# How a nanobody's loops meet a phenylacetic acid degradation-like protein

Target: phenylacetic acid degradation-like protein from Gammaproteobacteria (the sequence may be one domain of it): MTLFHHSNHLYTVHAIAMCNMAELAGGMMADVSIPVNSHWIPVGMTVEYLKKAKIDLTARAQGENIDWNTEGDKLLPVEVKDTEGNVVFKAEITMNVRIT

Starting nanobody, numbered sequentially along the chain: QVQLVESGGRLVQTGGSLRLSCAASGDLSSYKFVGWFRQAPGKEREFVAAIDNRYDRLYYADSVAGRFTISRDNAKNTVALQMNSLKPEDTAIYYCAAFPDGWFSRGNFYWGQGTQVTVSS

Folding the sequences together gives this model.
């Protein structure tokens, strides 16, 4: 689970920056969660822009219901929240896990 | 495949400063993100700072924003973390990381071995 801050000088956060936050958070979750004899392949992402995003956003990958120890596609939710706890952006990243 | 070697970790006092450096065997500017993570005893590895190479943007964890500065030296092929106003909660092993991109290709963070930073009161 990765939390990080992004801001810009216009009080709003560009949509592509939230996608980048989701990719970083999701990639870290996959990389630290899968078995030592495995690897992951990111194969897709769907996104929803839910609310105008202001500065001071936090991204959280939500991997607690994912079985990282089996092969196949994992649907990894990522939420981006503002400082008031509002979800402003959602992503669902499809991660394919292969056991070698 | 890049190999990453961190250096500069040591014992410092609260309020002190420290600069970490990460040397790489391959071109760091070709990766989507390069950055720093840390892991304190008994805790999960957490994000500290990263450079988004595609958009030349810097990202910082809330806990370090304003105190830490990430930078890249393309001539030396290194990434550095300048840490100021250090607190005991900054005590951790600091890892350099590089994240190649590529949808439909093997995802992987390339991790260094880590360098220990200890901040005493």
């Amino acid at each position: 689970m990765t939390l990080f801050h992004h801001s810009n000088h216009l009080y709003t956060v560009h949509a592509i920056a939230m996608c980048n936050m989701a990719e970083l958070a999701g990639g870290m979750m996959a990389d630290v969660s899968i078995p030592v004899n495995s690897h992951w392949i990111p194969v897709g992402m769907t996104v929803e822009y839910l609310k105008k995003a202001k500065i001071d956003l936090t991204a959280r990958a939500q991997g607690e219901n994912i079985d990282w120890n089996t092969e196949g596609d994992k649907l990894l939710p990522v939420e981006v929240k503002d400082t008031e706890g509002n979800v402003v952006f959602k992503a669902e990243i499809t991660m394919n896990v292969r056991i070698t | 495949q890049v190999q990453l070697v961190e250096s500069g970790g040591r014992l410092v006092q609260t309020g002190g400063s420290l600069r970490l450096s990460c040397a790489a065997s391959g071109d760091l500017s070709s990766y989507k993100f390069v950055g720093w993570f840390r892991q304190a005893p008994g805790k999960e590895r957490e994000f500290v700072a990263a450079i988004d190479n595609r958009y030349d943007r810097l990202y910082y964890a809330d806990s370090v924003a304003g105190r830490f500065t990430i930078s890249r030296d393309n001539a030396k092929n290194t990434v550095a973390l300048q840490m100021n106003s250090l607190k005991p909660e900054d005590t951790a092993i600091y890892y350099c990381a590089a994240f190649p991109d590529g949808w439909f290709s093997r995802g992987n963070f390339y991790w260094g071995q880590g360098t220990q930073v200890t901040v005493s009161s």

Nobody has measured binding here; every structure and every effect described below comes from a structure prediction model.

## CDR3, positions 106 to 108

Step 1 makes two replacements in the starting design, which is the first parent (the best design so far): Arg106→Gly and Asn108→Arg, both in CDR3. Together they are predicted to boost binding, and the double variant becomes the parent. The binder's Arg106 lies against the target's His39, while Gly106 only grazes Trp40, Ile41 and Pro42. Position 108 gains far more. Asn108 has little contact, but Arg108 forms a salt bridge with the target's Asp31, and its side chain hydrogen-bonds to the backbone of Asp31, Pro35 and Ser38. It also rests against Ile34 and His39. A positive side chain beside a negative Asp is a likely reason for the gain, though the two replacements are not tested separately.

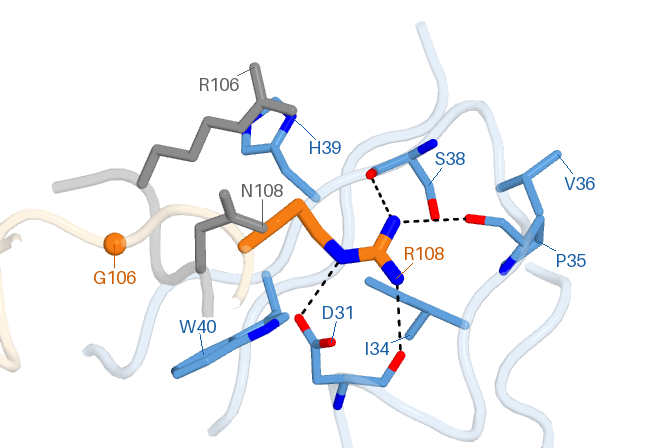
Close-up of Asn108→Arg and Arg106→Gly with target residues Asp31, Ile34, Pro35, Val36, Ser38, His39 and Trp40; the old side chains are gray, the new ones orange and the target's residues blue. The close-ups each come from a single predicted structure, whose polar contacts are dashed; only those that persist from model to model count as bonds in the text.

Step 2 changes one CDR3 residue, Gly107→Glu. Predicted binding is improved, and this variant is the new parent. The contacts at the site itself don't explain why: Gly107 pairs with the target's Trp40 through backbone hydrogen bonds, and Glu107 has only slight contact with that residue. The visible gains are elsewhere on the binder. Phe33 now reaches the target's Met28, Phe37 reaches Val32 and Trp103 reaches Gly27, while Phe109 lets go of Gly27. Those extra nonpolar contacts may account for the improvement, but how Glu107 would bring them about is unclear.

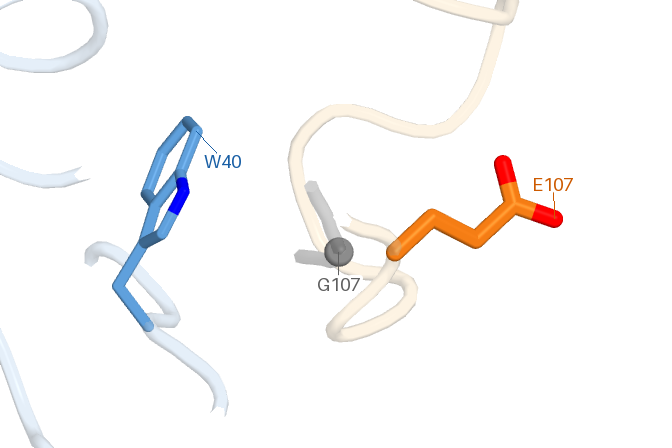
Close-up of Gly107→Glu with the target's Trp40.

Step 3 combines three CDR3 replacements: Phe99→Met, Gly106→Gln and Arg108→Val. The trio is predicted to be very harmful, so the parent stays. In the parent, Phe99 sits on the target's Trp40, the backbone of Gly106 hydrogen-bonds to His39, and Arg108 holds Asp31. The model finds no reliable placement for the variant, so there are no new contacts to compare. One plausible contributor is Val108, which has no charge and cannot form the salt bridge with Asp31.

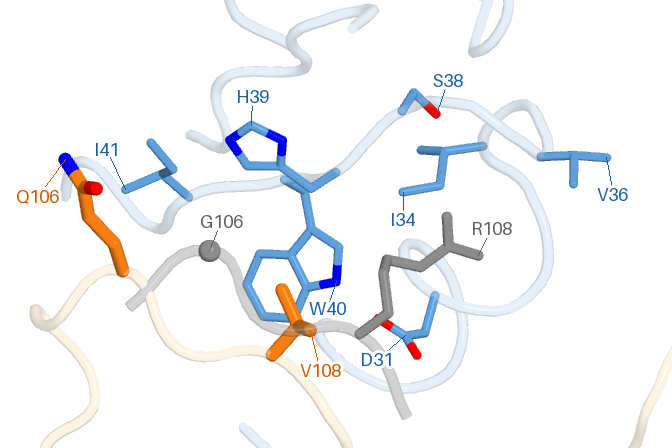
Close-up of Arg108→Val and Gly106→Gln with target residues Asp31, Ile34, Val36, Ser38, His39, Trp40 and Ile41.

## CDR1 and CDR2 alongside CDR3

Step 4 replaces Arg54→Asn in CDR2, plus Arg108→Lys and Phe109→Arg in CDR3. The variant comes out far behind in the prediction, and the parent is kept. Arg54 makes a salt bridge with the target's Glu23. Phe109 lies against Met28, Asp31 and Trp40, and its backbone hydrogen-bonds to Asp31. Again the variant has no dependable pose. Lys108 keeps the positive charge, so charge at 108 is not an obvious culprit; uncharged Asn54, which cannot pair with Glu23, may be part of the problem.

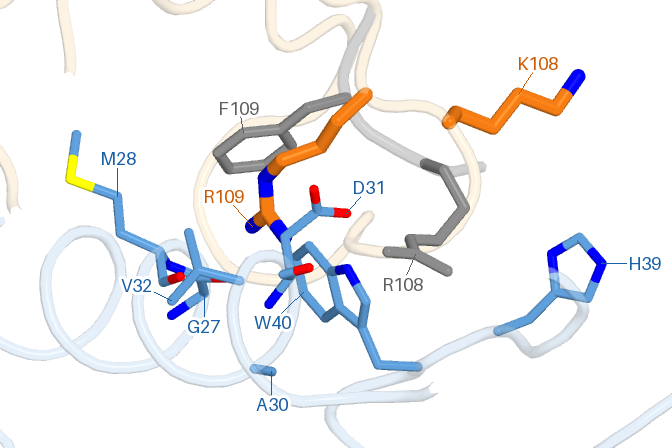
Close-up of Arg108→Lys and Phe109→Arg, the variant laid onto the earlier design's pose, with target residues Gly27, Met28, Ala30, Asp31, Val32, His39 and Trp40.

Step 5 brings together Phe33→Ser in CDR1 with Gly106→Asp and Arg108→Tyr in CDR3. It is predicted to bind much more weakly than the parent, which carries on. Phe33 touches the target's Leu24 and Met28, Gly106 offers its backbone to His39, and Arg108 grips Asp31. The model does not settle on a placement for the new side chains. Tyr108 is neutral, so the lost salt bridge probably matters, but the shares of the three replacements can't be told apart.

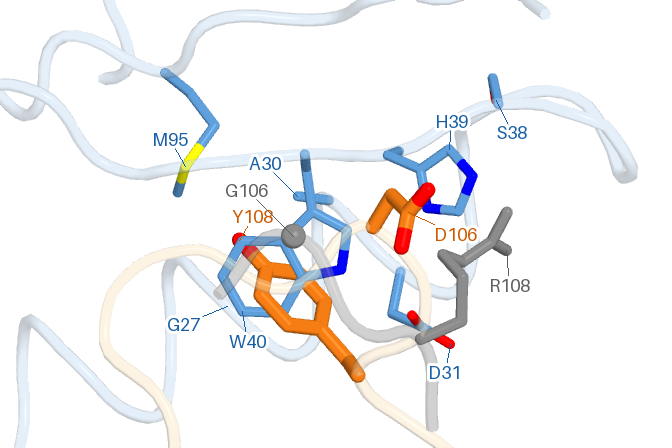
Close-up of Arg108→Tyr and Gly106→Asp, the variant laid onto the earlier design's pose, with target residues Gly27, Ala30, Asp31, Ser38, His39, Trp40 and Met95.

Step 6 tries Ala50→Ile in CDR2 with Phe104→Leu and Phe109→Glu in CDR3. This is predicted to diminish binding severely, and the parent is unchanged. Ala50 has only light contact with the target's Met28, and Phe104 sits on Pro42. Phe109 is the most engaged of the three, lying beside Met28, Asp31 and Trp40. No trustworthy pose comes back for the variant. Glu109 would put a negative charge near the target's Asp31, and repulsion there is a reasonable suspicion.

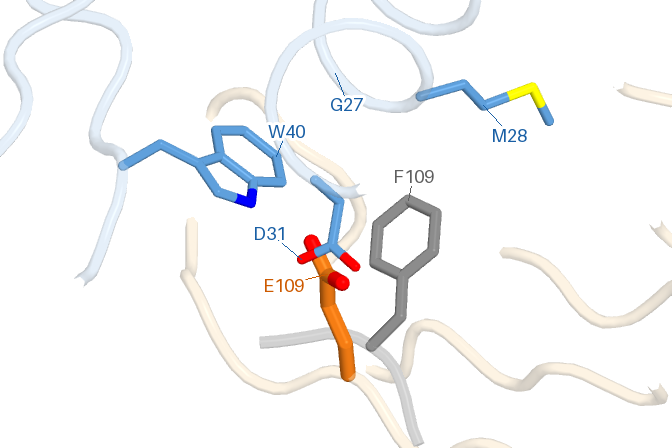
Close-up of Phe109→Glu, the variant laid onto the earlier design's pose, with target residues Gly27, Met28, Asp31 and Trp40.

Step 7 pairs Asp52→Leu in CDR2 with Phe109→Leu in CDR3. Predicted binding is greatly reduced, and the parent remains in place. Leu109 keeps its backbone hydrogen bond to the target's Asp31 and its contact with Met28; it swaps Trp40 for Gly27. Leu52 moves onto Asn20, where Asp52 had only slight contact with Leu24. The binder also shifts as a whole: Phe33 trades Met28 for Asn20, Phe37 leaves Val32 and Phe47 leaves Met28. The loss of those nonpolar contacts may explain part of the drop.

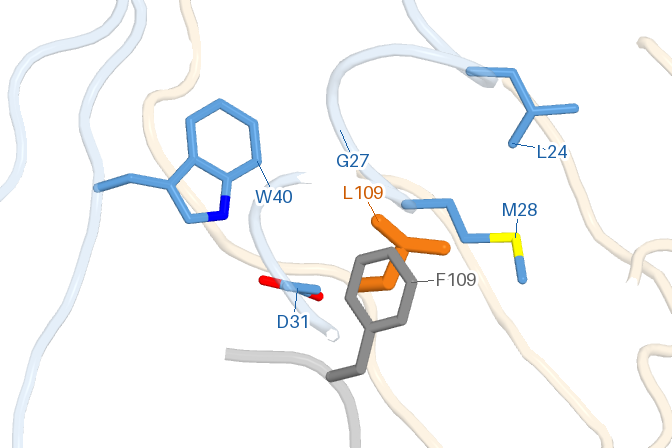
Close-up of Phe109→Leu with target residues Leu24, Gly27, Met28, Asp31 and Trp40.

Step 8 carries Asp52→Ile and Arg54→Lys in CDR2, and Trp103→Asn in CDR3. The combination is predicted to be strongly harmful, and the parent stands. Trp103 hydrogen-bonds to the target's Glu23 and covers Glu23, Gly27, Trp40 and Pro42; Asn103 holds on to nothing. Lys54 also loses the salt bridge with Glu23, even though it is positively charged. Ile52 gains Leu24, and Glu107 now pairs with Trp40. A small polar Asn is a poor stand-in for a broad aromatic Trp, which probably accounts for some of the loss.

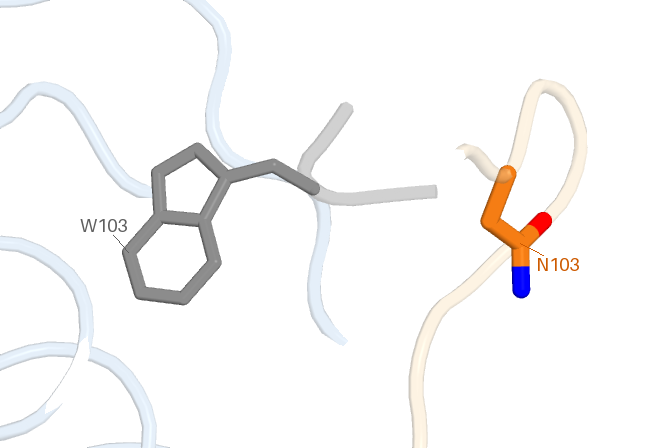
Close-up of Trp103→Asn, with the old binder laid onto the new pose; no target residue is close enough to be drawn.

Step 9 alters one residue in each loop: Phe33→Leu in CDR1, Arg57→Pro in CDR2 and Glu107→Gly in CDR3. The variant is predicted to bind far more weakly, so the parent is retained. Leu33 keeps the target's Leu24 but loses Met28. Pro57 has only slight contact with His5, where Arg57 lies against both His5 and Ala17. Gly107 restores the backbone pairing with Trp40, yet Phe104 leaves Pro42 and Gly106 loses its hydrogen bond to His39. These contacts don't show which replacement does the damage.

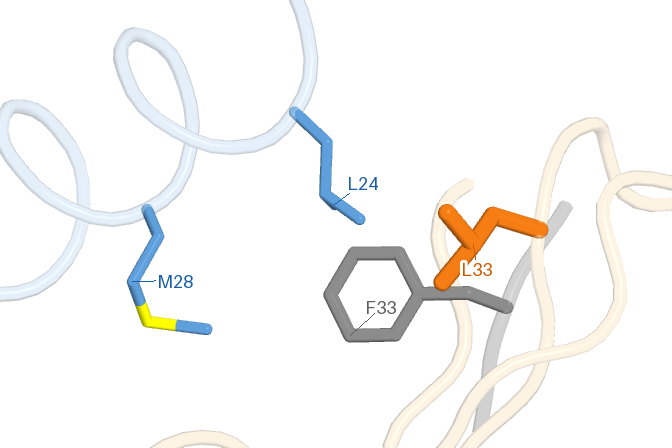
Close-up of Phe33→Leu with target residues Leu24 and Met28.

Step 10 introduces Arg57→Tyr in CDR2, with Arg108→Ile and Phe109→Leu in CDR3. It comes out well behind the parent in the prediction and is not carried forward. The parent's Arg57 rests on the target's His5 and Ala17, its Arg108 is bound to Asp31, and its Phe109 spans Met28, Asp31 and Trp40. The variant's placement is too uncertain to read new contacts from. Ile108 is uncharged and cannot replace the salt bridge to Asp31, which may be one cause.

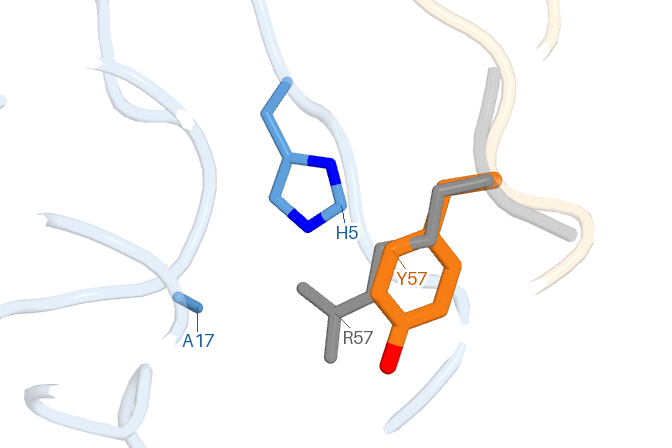
Close-up of Arg57→Tyr, the variant laid onto the earlier design's pose, with target residues His5 and Ala17.

Step 11 replaces Arg54→Asp and Arg57→Lys in CDR2 and Arg108→Tyr in CDR3. Binding is predicted to be heavily diminished, and the parent holds. Asp54 gives up the salt bridge with the target's Glu23 and merely brushes Asn20, while Lys57 finds no lasting partner. Tyr108 does find a surface, lying against His39 and Trp40, but it lacks the ionic hold on Asp31. The binder shifts too, and Phe37 loses Val32. Asp54 sets a negative charge near a negative Glu, which likely adds to the loss.

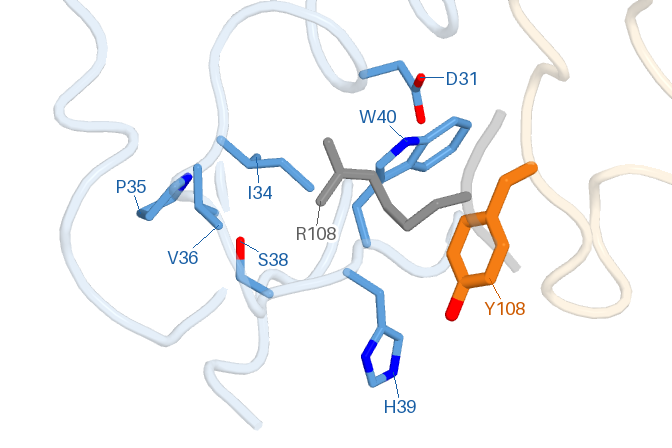
Close-up of Arg108→Tyr with target residues Asp31, Ile34, Pro35, Val36, Ser38, His39 and Trp40.

## CDR2 position 57 and its neighbors

Step 12 tests a single CDR2 replacement, Arg57→Asn. Predicted binding is essentially unchanged, so the parent keeps its place. Arg57 lies along the target's His5 and Ala17, whereas the shorter Asn57 only skims His5. With no other change to blur the picture, the contacts of Arg57 appear to add little to the prediction.

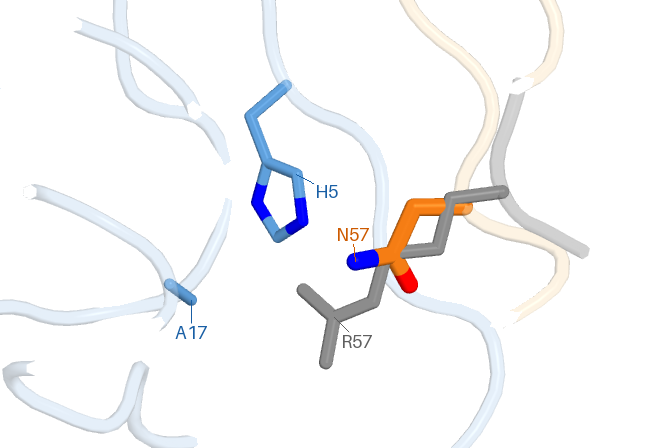
Close-up of Arg57→Asn with target residues His5 and Ala17.

Step 13 joins Asp101→Ser and Phe109→Leu, both in CDR3. The pair is predicted to be harmful, though less drastically than a collapse, and the parent stays. Position 101 has no steady contact with the target before or after. Leu109 keeps Asp31 and Trp40 but loses Met28. Around it, Asp52 gains a hydrogen bond to the target's Asn20 and Tyr55 gains Ile16, while Phe33 leaves Met28, Phe37 leaves Val32 and Phe47 leaves Leu3. The lost nonpolar contacts may outweigh the gains.

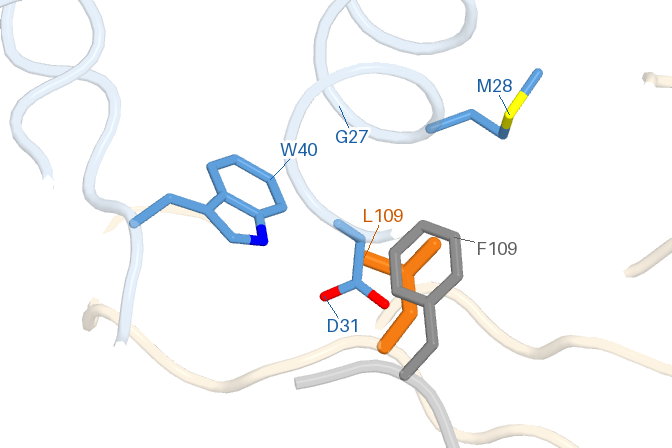
Close-up of Phe109→Leu with target residues Gly27, Met28, Asp31 and Trp40.

Step 14 sets Arg57→Ile and Leu58→Thr in CDR2 beside Arg108→Tyr in CDR3. Predicted binding is sharply reduced, and the parent goes on unaltered. Leu58 has only light contact with the target's Phe4 and His5, so Arg108, with its salt bridge to Asp31, is the best-anchored of the three residues. The variant yields no pose solid enough to interpret. The missing charge at 108 is a likely contributor.

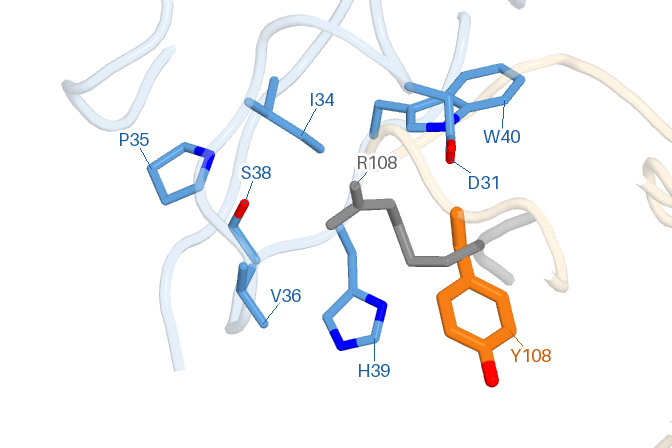
Close-up of Arg108→Tyr, the variant laid onto the earlier design's pose, with target residues Asp31, Ile34, Pro35, Val36, Ser38, His39 and Trp40.

## CDR1, position 109 and Tyr59

Step 15 combines Lys32→Arg and Phe33→Gly in CDR1 with Phe109→Leu in CDR3. This variant is predicted to bind more tightly and becomes the parent. Lys32 has no steady partner, but Arg32 hydrogen-bonds to the target's Asn20. Gly33 gives up Leu24 and Met28, and Leu109 keeps only Asp31, including the backbone hydrogen bond. Elsewhere, Asp52 also hydrogen-bonds to Asn20, the backbone of Asp62 bonds to Thr2, and Phe99 moves from Trp40 to Met28. Trp103 loses Glu23 and Pro42. The new polar contacts may repay the lost nonpolar ones, but no single replacement can claim the gain.

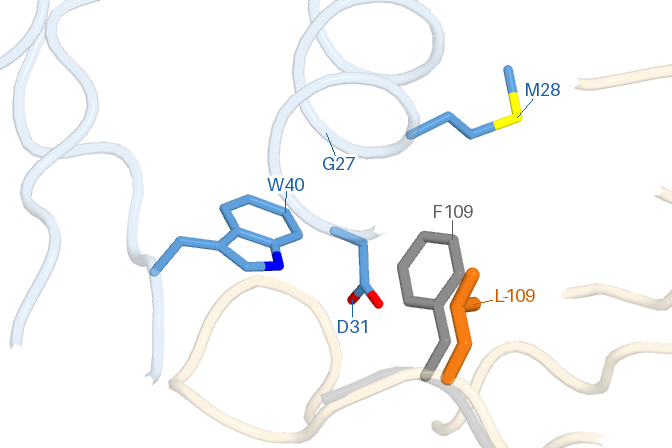
Close-up of Phe109→Leu with target residues Gly27, Met28, Asp31 and Trp40.

Step 16 makes one CDR2 replacement, Tyr59→Ile. It is predicted to be severely harmful, and the parent is kept. Tyr59 touches the target's Leu3, His5, Met21 and Leu24; Ile59 retains only Leu24. The hydrogen bonds from Arg32 and Asp52 to Asn20, and from Asp62 to Thr2, vanish as well. Ile is smaller and not aromatic, so it probably can't cover the same patch.

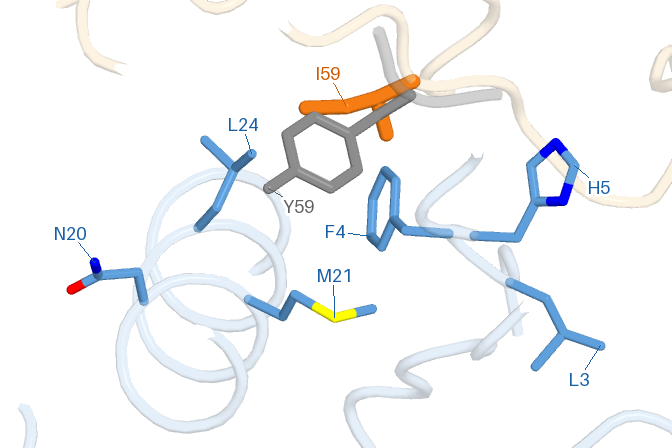
Close-up of Tyr59→Ile with target residues Leu3, Phe4, His5, Asn20, Met21 and Leu24.

The best design overall is therefore the one from step 15, predicted to bind far better than the starting nanobody: QVQLVESGGRLVQTGGSLRLSCAASGDLSSYRGVGWFRQAPGKEREFVAAIDNRYDRLYYADSVAGRFTISRDNAKNTVALQMNSLKPEDTAIYYCAAFPDGWFSGERLYWGQGTQVTVSS

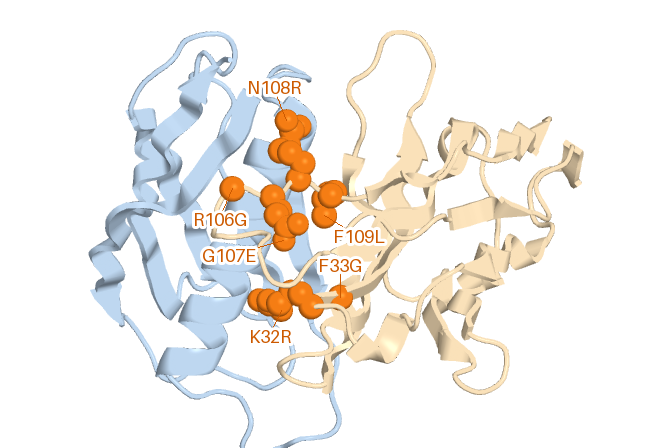
The whole final complex, with the target in pale blue, the binder in pale orange and the side chains that differ from the start as orange spheres.

## What this target wants from a binder

The predictions favor Arg at position 108, where it meets the target's Asp31 and the backbone of the neighboring loop. Val, Ile, Tyr and even Lys there all accompany large losses, though always with other replacements. Tyr59 has the clearest support, because Ile alone is enough for a steep predicted drop: the patch of Leu3, His5, Met21 and Leu24 suits a large aromatic side chain.

Position 109 calls for a nonpolar residue. Leu works in the best design but falls behind in other combinations, and the variants with charged Arg or Glu do badly. A broad aromatic at 103 looks worth keeping, as does Gly106, whose backbone bonds to His39, but both were tested only in groups. Glu107 is favored on its own, for reasons the contacts leave open.

Near the target's Asn20, polar Arg32 and Asp52 fit well, and Leu or Ile at 52 appears only in variants that lose ground. Arg54 is best left alone, with the same caution about grouped changes, although its salt bridge to Glu23 is not among the final design's contacts. Position 57 is more forgiving, since Asn is predicted to be harmless there. Position 33 stays unsettled: Gly belongs to the best design, while Ser and Leu appear only in weaker groups. Above all, avoid giving up the positive charge facing Asp31 or the aromatic ring at 59.